The binder covered a surface of the target formed by an exposed β-strand and a neighbouring helix, where hydrophobic side chains lay among charged ones. The target was a PqqD family protein from an Omnitrophica bacterium, possibly a single domain of it, and the binder was a 120-residue nanobody. All structures and binding outcomes described here came from computational prediction, not from measurement.

Target sequence: MMMKKTMVLHKNPEMVTRVLGDETLLLPIYKRADEIKCIYSLNKVASEVWKMINSKRILSEIKKLILKKFDTTKKEVDKEMQKFLKDLRRIKAIK

Starting nanobody: QVQLVESGGGLVQAGGSLRLSCAASGSSVSNLYMGWYRQAPGKQREVVATSFHSGMTAYADSVKGRFTISRDNDKNTVDLQMNNLKPEDTADYYCRAIDFEGPEGGEDYWGQGTQVTVSS

Here is the predicted structure of the unmutated complex.
């Protein structure tokens, strides 16, 4: 899926966020007994991206905030953001 | 083609630790979705831990806090550190890799497995 600069991302409300120390966990709310029970752990940069998803910020704004907060390049942010958002979509953490 | 070789299995007493290692060849682990699965006698194979392409990790609820999946790009391995082992963790453990950029939109690779036995 091509990610547009103006795309707004939406968290799945059935994915609960828990912060335990330095670790950010995503916990699915399971509705069916046959669903795989997994707990997802986000690294430091991914945790910050997850915090910035609020159904209002466009993708380019999130990228700018990450560039301000971390010592990295626009090219690297574009690459790593694409990987992360694909993973979030695969686990249905975003819509 | 990607080949996966597991090592590190063995017999350990309850409460002990083991570290499993999965050595990959034919592709860099940085380009793969990597995971550990296990199969106990008479049961279906189940996911234990996954390391996503982005570095996000997932754990089965039963092992979170006890098991840690990690990548070593220099050694081209994906390891599973297993602490506070319980008899219920007794199983054959399999390394899995998925290359989503493969010819059919994804290629699925499995290792031969390594046996873990946890005595009570």
């Amino acid at each position: 899926m091509m990610m547009k600069k103006t795309m707004v991302l939406h968290k799945n409300p059935e994915m609960v966020t828990r912060v335990l120390g330095d670790e950010t966990l995503l916990l699915p709310i399971y509705k069916r007994a046959d669903e795989i029970k997994c707990i997802y752990s986000l690294n430091k940069v991914a945790s910050e991206v997850w915090k910035m998803i609020n159904s209002k910020r466009i993708l380019s704004e999130i990228k700018k905030l990450i560039l301000k907060k971390f010592d990295t390049t626009k090219k690297e942010v574009d690459k790593e953001m694409q990987k992360f958002l694909k993973d979030l979509r695969r686990i249905k953490a975003i819509k | 083609q990607v080949q996966l070789v597991e090592s590190g299995g063995g017999l350990v007493q309850a409460g002990g630790s083991l570290r499993l290692s999965c050595a990959a060849s034919g592709s860099s682990v940085s380009n793969l979705y990597m995971g550990w699965y296990r199969q106990a006698p008479g049961k279906q194979r189940e996911v234990v831990a996954t390391s996503f392409h982005s570095g996000m990790t997932a754990y089965a609820d039963s092992v979170k806090g006890r098991f840690t999946i990690s990548r070593d790009n220099d050694k081209n391995t994906v390891d599973l550190q297993m602490n506070n082992l319980k008899p219920e963790d007794t199983a054959d453990y399999y390394c899995r890799a998925i290359d989503f950029e493969g010819p059919e939109g994804g290629e699925d690779y499995w290792g031969q497995g390594t046996q873990v036995t946890v005595s009570s």

Residues were numbered sequentially along each chain, not by an antibody scheme. In the starting model, the nanobody's CDR2 paired its backbone with the target strand at I39 and S41, and reached across target Y40 and L42 to the helix bearing K83, F84, D87 and I91. CDR1 and CDR3 met target R90, while the framework contacted target K37 and E23. Every substitution was made in the nanobody, and each variant was built on, and compared with, the running best.

## Variant 1: F100L

F100 in CDR3 rested against target R90. Replacing it with leucine left predicted binding about the same, and the starting design was retained. L100 only grazed R90, suggesting that the aromatic contact had contributed little.

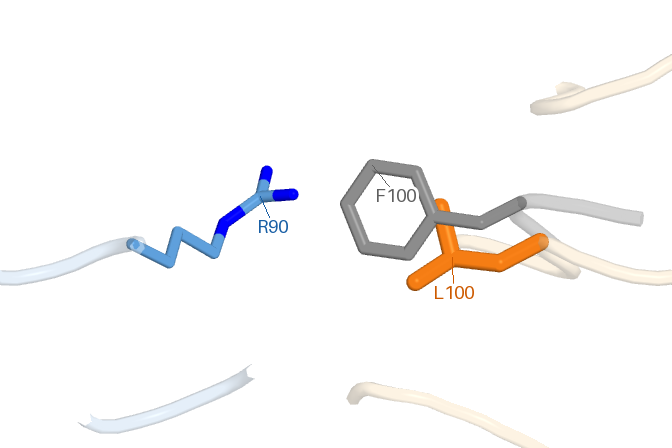
F100L beside target R90, with the old side chain in gray, the new one in orange and target residues in blue. The close-ups each come from a single predicted structure, whose polar contacts are dashed; the discussion ignores those that don't recur across predictions.

## Variant 2: M56W

M56 in CDR2 lay against target L42, D87 and I91, between strand and helix. Tryptophan here brought a large predicted loss. The complex could no longer be modelled with confidence, perhaps because the rigid indole did not fit where a flexible methionine had.

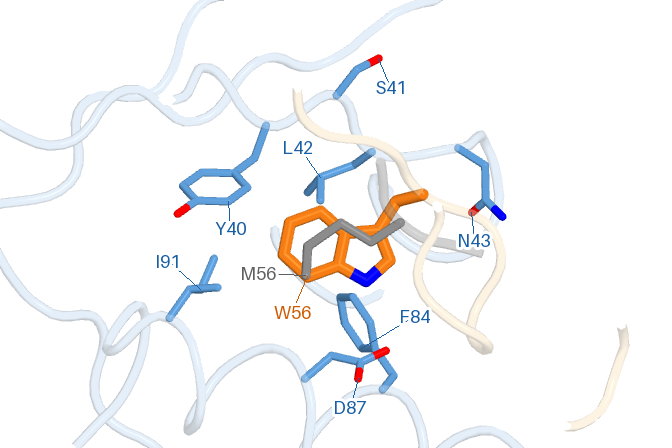
M56W near target Y40, L42, F84, D87 and I91.

## Variant 3: F52Y/A58W

Both CDR2 residues touched target Y40, and F52 also met D87 and I91. The double substitution was expected to hurt binding badly. No reliable pose emerged; crowding around Y40 was plausible, but neither change could be blamed individually.

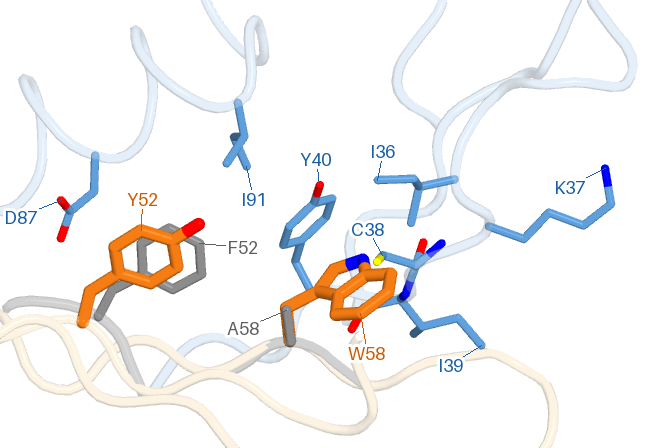
F52Y/A58W laid onto the earlier design's pose, with target I39, Y40, D87 and I91.

## Variant 4: F100S

Serine replaced the CDR3 phenylalanine that leaned on target R90. The result was a predicted gain, and the variant became the running best. S100 made no stable contact with the target, so the contacts did not explain the improvement, although the ring was evidently dispensable.

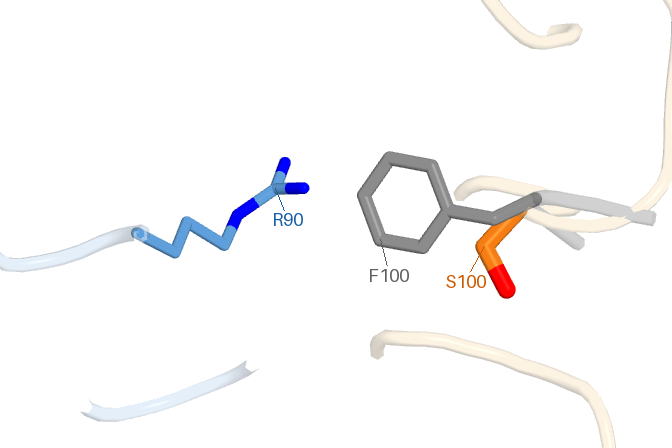
F100S beside target R90.

## Variant 5: M56F/A58G

This variant altered M56, which contacted target L42, D87 and I91, and A58, which contacted Y40. Together the substitutions were expected to hurt. F56 reached further, adding target Y40, F84 and L88, whereas G58 hardly met I39 and Y40. Either a poorly fitting ring or the lost methyl group could have been responsible.

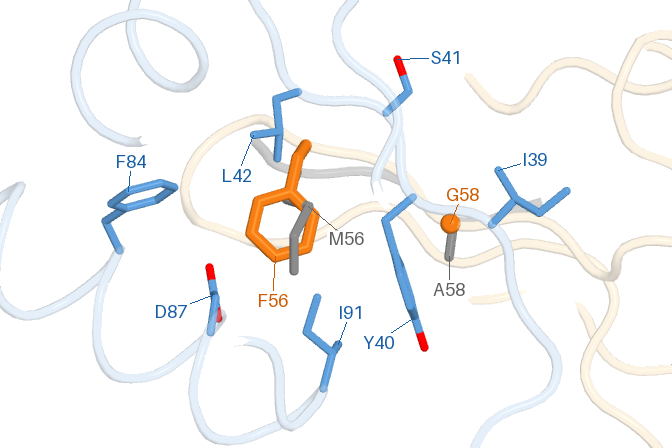
M56F/A58G among target I39, Y40, L42, F84, D87 and I91.

## Variant 6: Y33F/M56Q

In the running best, Y33 of CDR1 lay against target R90, and M56 against L42, D87 and I91. Changing both produced a large predicted loss, with no dependable pose. A polar amide would plausibly suit the hydrophobic site at position 56 poorly, though the missing tyrosine hydroxyl might also have mattered.

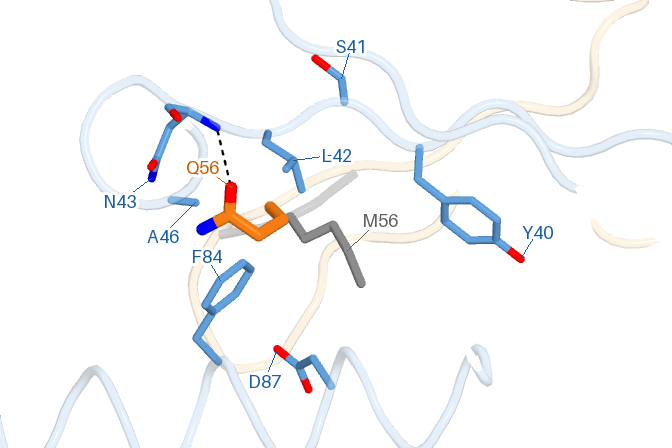
M56Q near target Y40, L42, F84 and D87.

## Variant 7: M56S

Serine alone replaced the methionine that bridged target L42, D87 and I91. Predicted binding fell sharply, and the nanobody could not be placed with confidence. A short polar side chain probably left the hydrophobic space between strand and helix unfilled.

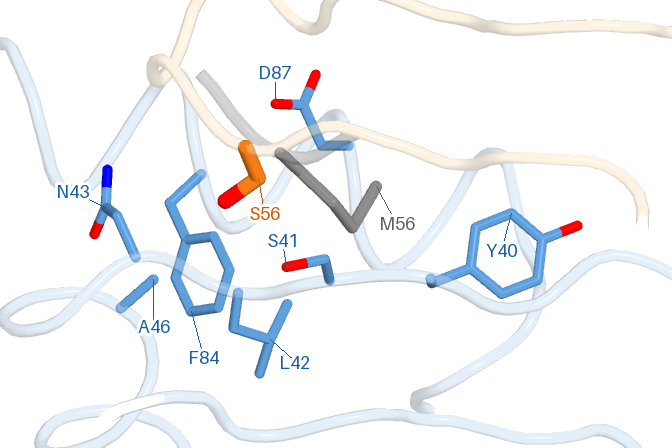
M56S near target Y40, L42, F84 and D87.

## Variant 8: S54N/Y59F

S54 in CDR2 touched target K83 and F84 and hydrogen-bonded to D87 through both backbone and side chain; Y59 paired its backbone with target I39. A large loss was predicted for the combination, and its pose was uncertain. Phenylalanine could in principle keep a backbone bond, which made the asparagine the likelier, though unproven, cause.

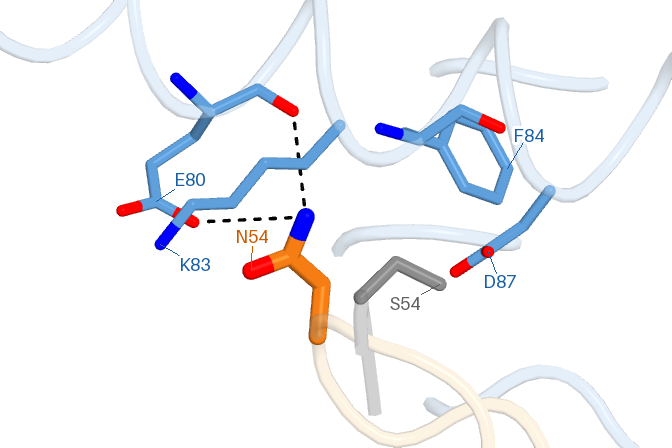
S54N near target E80, K83, F84 and D87.

## Variant 9: Y33A/F52I

Two aromatic residues were exchanged: Y33, which contacted target R90, and F52, which contacted Y40, D87 and I91. This was expected to hurt severely. No trustworthy pose was obtained, and the β-branched isoleucine may have been a poor match for the space that phenylalanine filled, although it was not tested alone.

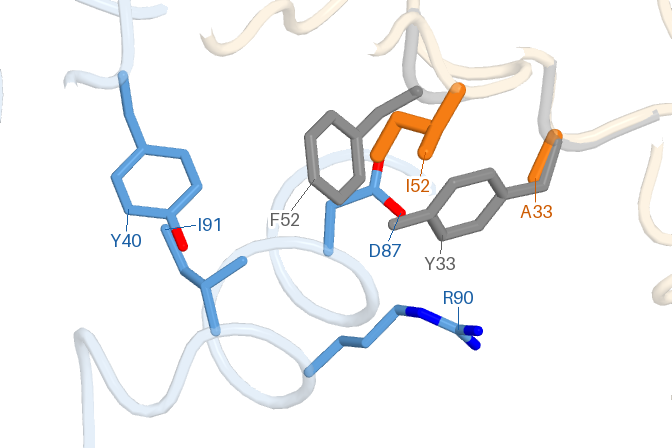
Y33A/F52I laid onto the earlier design's pose, with target Y40, D87, R90 and I91.

## Variant 10: F52Y/S54T

F52 sat against target Y40, D87 and I91, while S54 bonded to D87 and touched K83 and F84. Adding a hydroxyl to the first and a methyl to the second gave a predicted loss. Y52 kept the same partners, but T54 lost the side-chain bond to D87 and the contact with F84. This pointed toward the threonine without excluding the tyrosine.

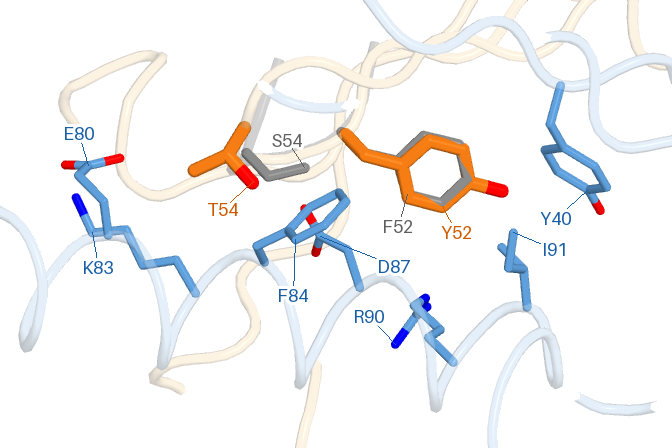
F52Y/S54T among target Y40, K83, F84, D87 and I91.

## Variant 11: Y33K/F52M

Lysine replaced Y33, beside target R90, and methionine replaced F52, beside Y40, D87 and I91. Predicted binding was essentially unchanged, so the running best stood. K33 found no lasting partner, but M52 preserved the phenylalanine's contacts. Nanobody M56 also gained target Y40 and F84, and nanobody K64 touched L25. A flexible hydrophobic chain could apparently stand in for the ring at position 52, at least in this pairing.

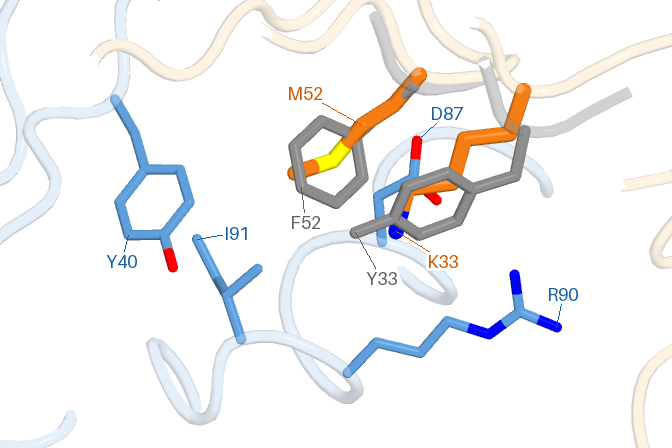
Y33K/F52M with target Y40, D87, R90 and I91.

## Variant 12: F52H

Histidine took the place of F52, which had touched target Y40, D87 and I91. The predicted loss was large. H52 retained only D87, and new contacts from nanobody E46 to target I36 and from M56 to target Y40 did not compensate. The smaller, more polar ring seemed unable to cover the hydrophobic surface of Y40 and I91.

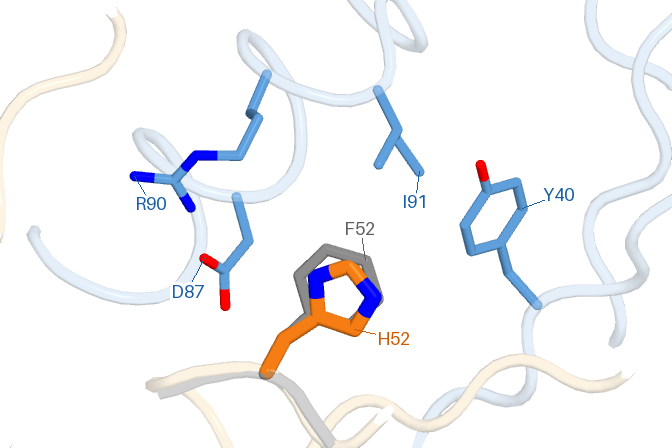
F52H with target Y40, D87, R90 and I91.

## Variant 13: S54R

Arginine replaced the serine that bonded to target D87 and touched K83 and F84. The substitution was expected to hurt. R54 formed a salt bridge with target E80 but gave up the serine's contacts. Nearby, nanobody H53 bonded to target D87, G55 paired with N43, and M56 reached L88. These additions apparently did not make up for the close fit of serine against D87.

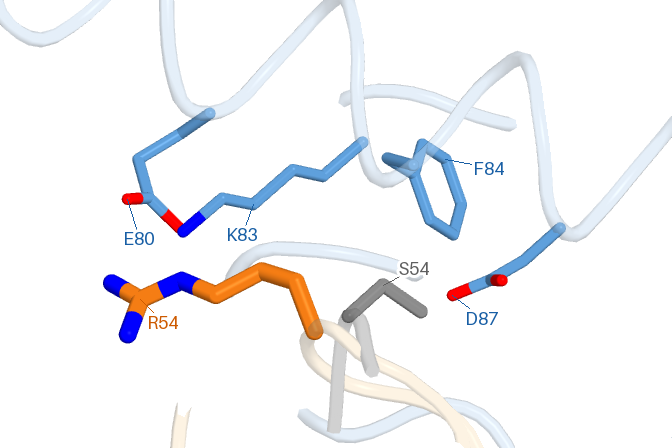
S54R near target E80, K83, F84 and D87.

## Variant 14: A58E

A58, on the paired stretch of CDR2, touched only target Y40. Glutamate was expected to help, and this variant, which also carried F100S, became the running best. E58 lay along target C38 and Y40 and hydrogen-bonded to Y40. Its methylene groups probably extended the packing while its carboxylate supplied a partner for the tyrosine.

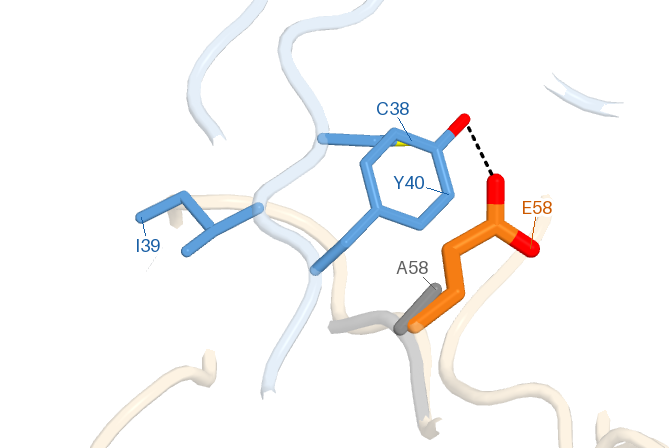
A58E against target C38, I39 and Y40.

## Variant 15: M56F

With E58 in place, phenylalanine alone replaced M56, the neighbour of target L42, D87 and I91. A large predicted loss followed. F56 again added target Y40, F84 and L88, and nanobody G55 paired with target N43. The broader contact did not explain the loss; taken with the tryptophan result, it suggested that a rigid ring strained the fit.

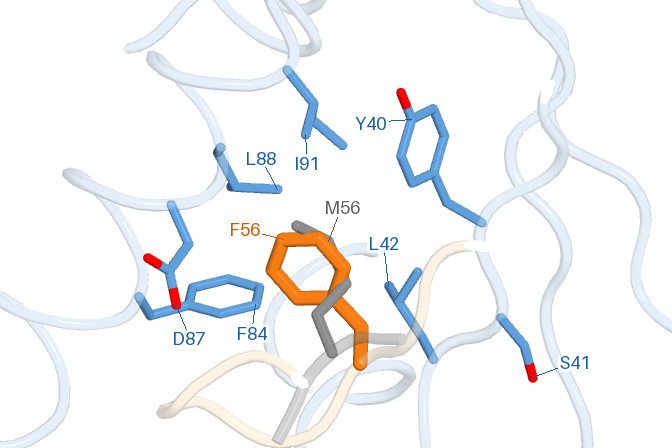
M56F among target Y40, L42, F84, D87, L88 and I91.

## Variant 16: Y33F/S54T

Both original residues hydrogen-bonded to target D87 in the running best, with Y33 also touching R90 and S54 touching K83 and F84. The pair of substitutions was expected to hurt greatly, and the pose became unreliable. Disturbing both hydroxyl bonds to D87 at once was a possible cause.

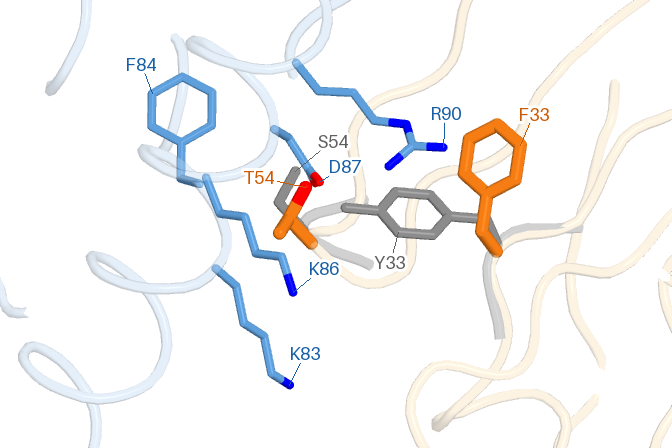
Y33F/S54T laid onto the earlier design's pose, with target K83, F84, D87 and R90.

## Variant 17: S100Y

S100 only brushed target K86. Tyrosine at this position brought neither a clear predicted gain nor a loss, and serine was kept. Y100 restored packing on target R90, and nanobody E101 formed a salt bridge with K86. Such contacts at the edge of the interface appeared to add little.

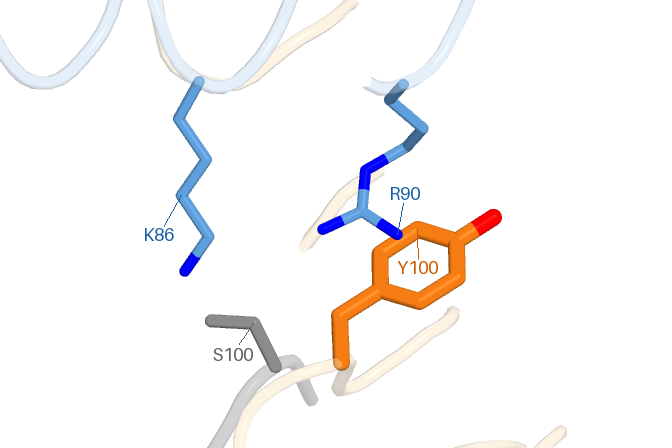
S100Y near target K86 and R90.

## Variant 18: Y33V

Valine replaced Y33, which bonded to target D87 and leaned on R90. Predicted binding held roughly level, and the variant was not carried forward. V33 scarcely reached R90, while nanobody V47 gained a contact with target I36. The tyrosine's bond to D87 therefore seemed dispensable, at least with S54 intact.

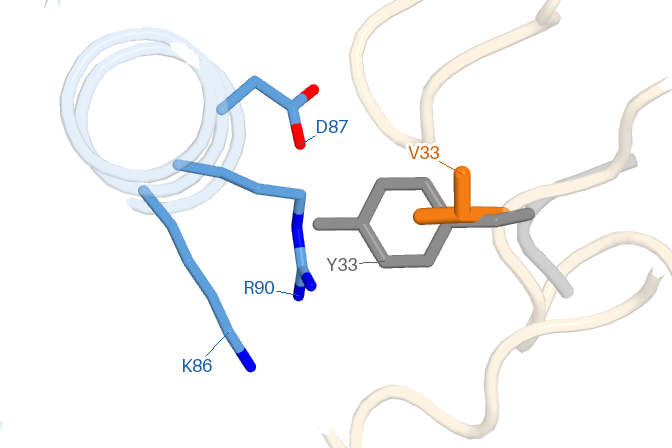
Y33V near target K86, D87 and R90.

## Variant 19: Y33M/Y59W

Y33 contacted target D87 and R90, and Y59 paired its backbone with target I39. Changing them together yielded a predicted gain and a new running best. M33 kept the packing on R90 without the bond to D87, and W59 kept the backbone pairing. Neither residue acquired a new partner, so the contacts left the gain unexplained, and neither could be credited alone.

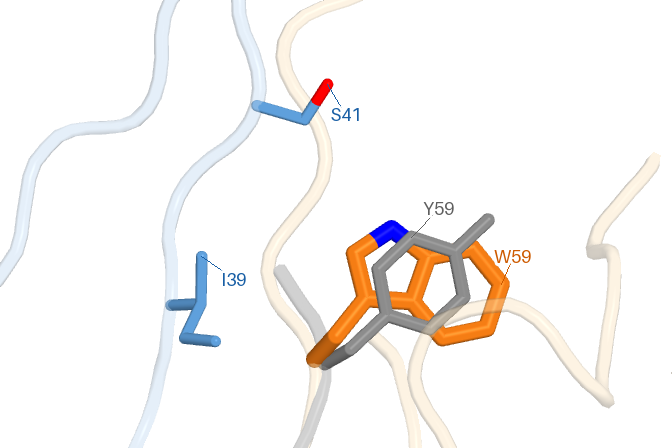
Y59W near target I39 and S41.

## The resulting design

The best design overall carried Y33M/A58E/Y59W/F100S. It was predicted to bind far better than the starting nanobody, and its interface was modelled with confidence.

Final sequence: QVQLVESGGGLVQAGGSLRLSCAASGSSVSNLMMGWYRQAPGKQREVVATSFHSGMTEWADSVKGRFTISRDNDKNTVDLQMNNLKPEDTADYYCRAIDSEGPEGGEDYWGQGTQVTVSS

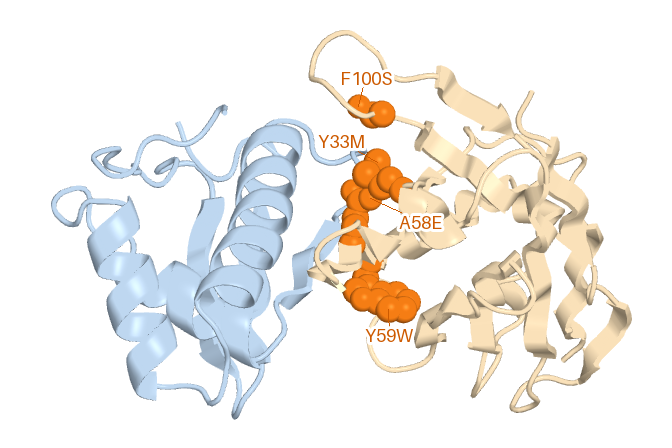
The final complex, with the target in pale blue, the nanobody in pale orange and the side chains that differ from the start as orange spheres.

## What the target favored

The predictions favored an interface carried by CDR2. Nanobody T57, W59 and D61 paired through their backbones with target S41, I39 and K37, flanked by a salt bridge from nanobody K64 to target E23. Position 56 favored methionine, hydrophobic yet flexible, against target L42 and I91. Position 52 favored phenylalanine over target Y40 and I91, with methionine tolerated in one pairing. Position 54 favored a small serine bonded to target D87, and position 58 a glutamate that both packed on and bonded to target Y40. Positions 33 and 100, near target R90, were more permissive, and neither required an aromatic ring.

The predictions argued against rings or serine at position 56, histidine at 52, and side chains larger than serine at 54, although asparagine and threonine there were tested only in combination. Additional contacts were not in themselves enough to improve predicted binding, particularly when they displaced a residue that already fitted the target's strand and helix.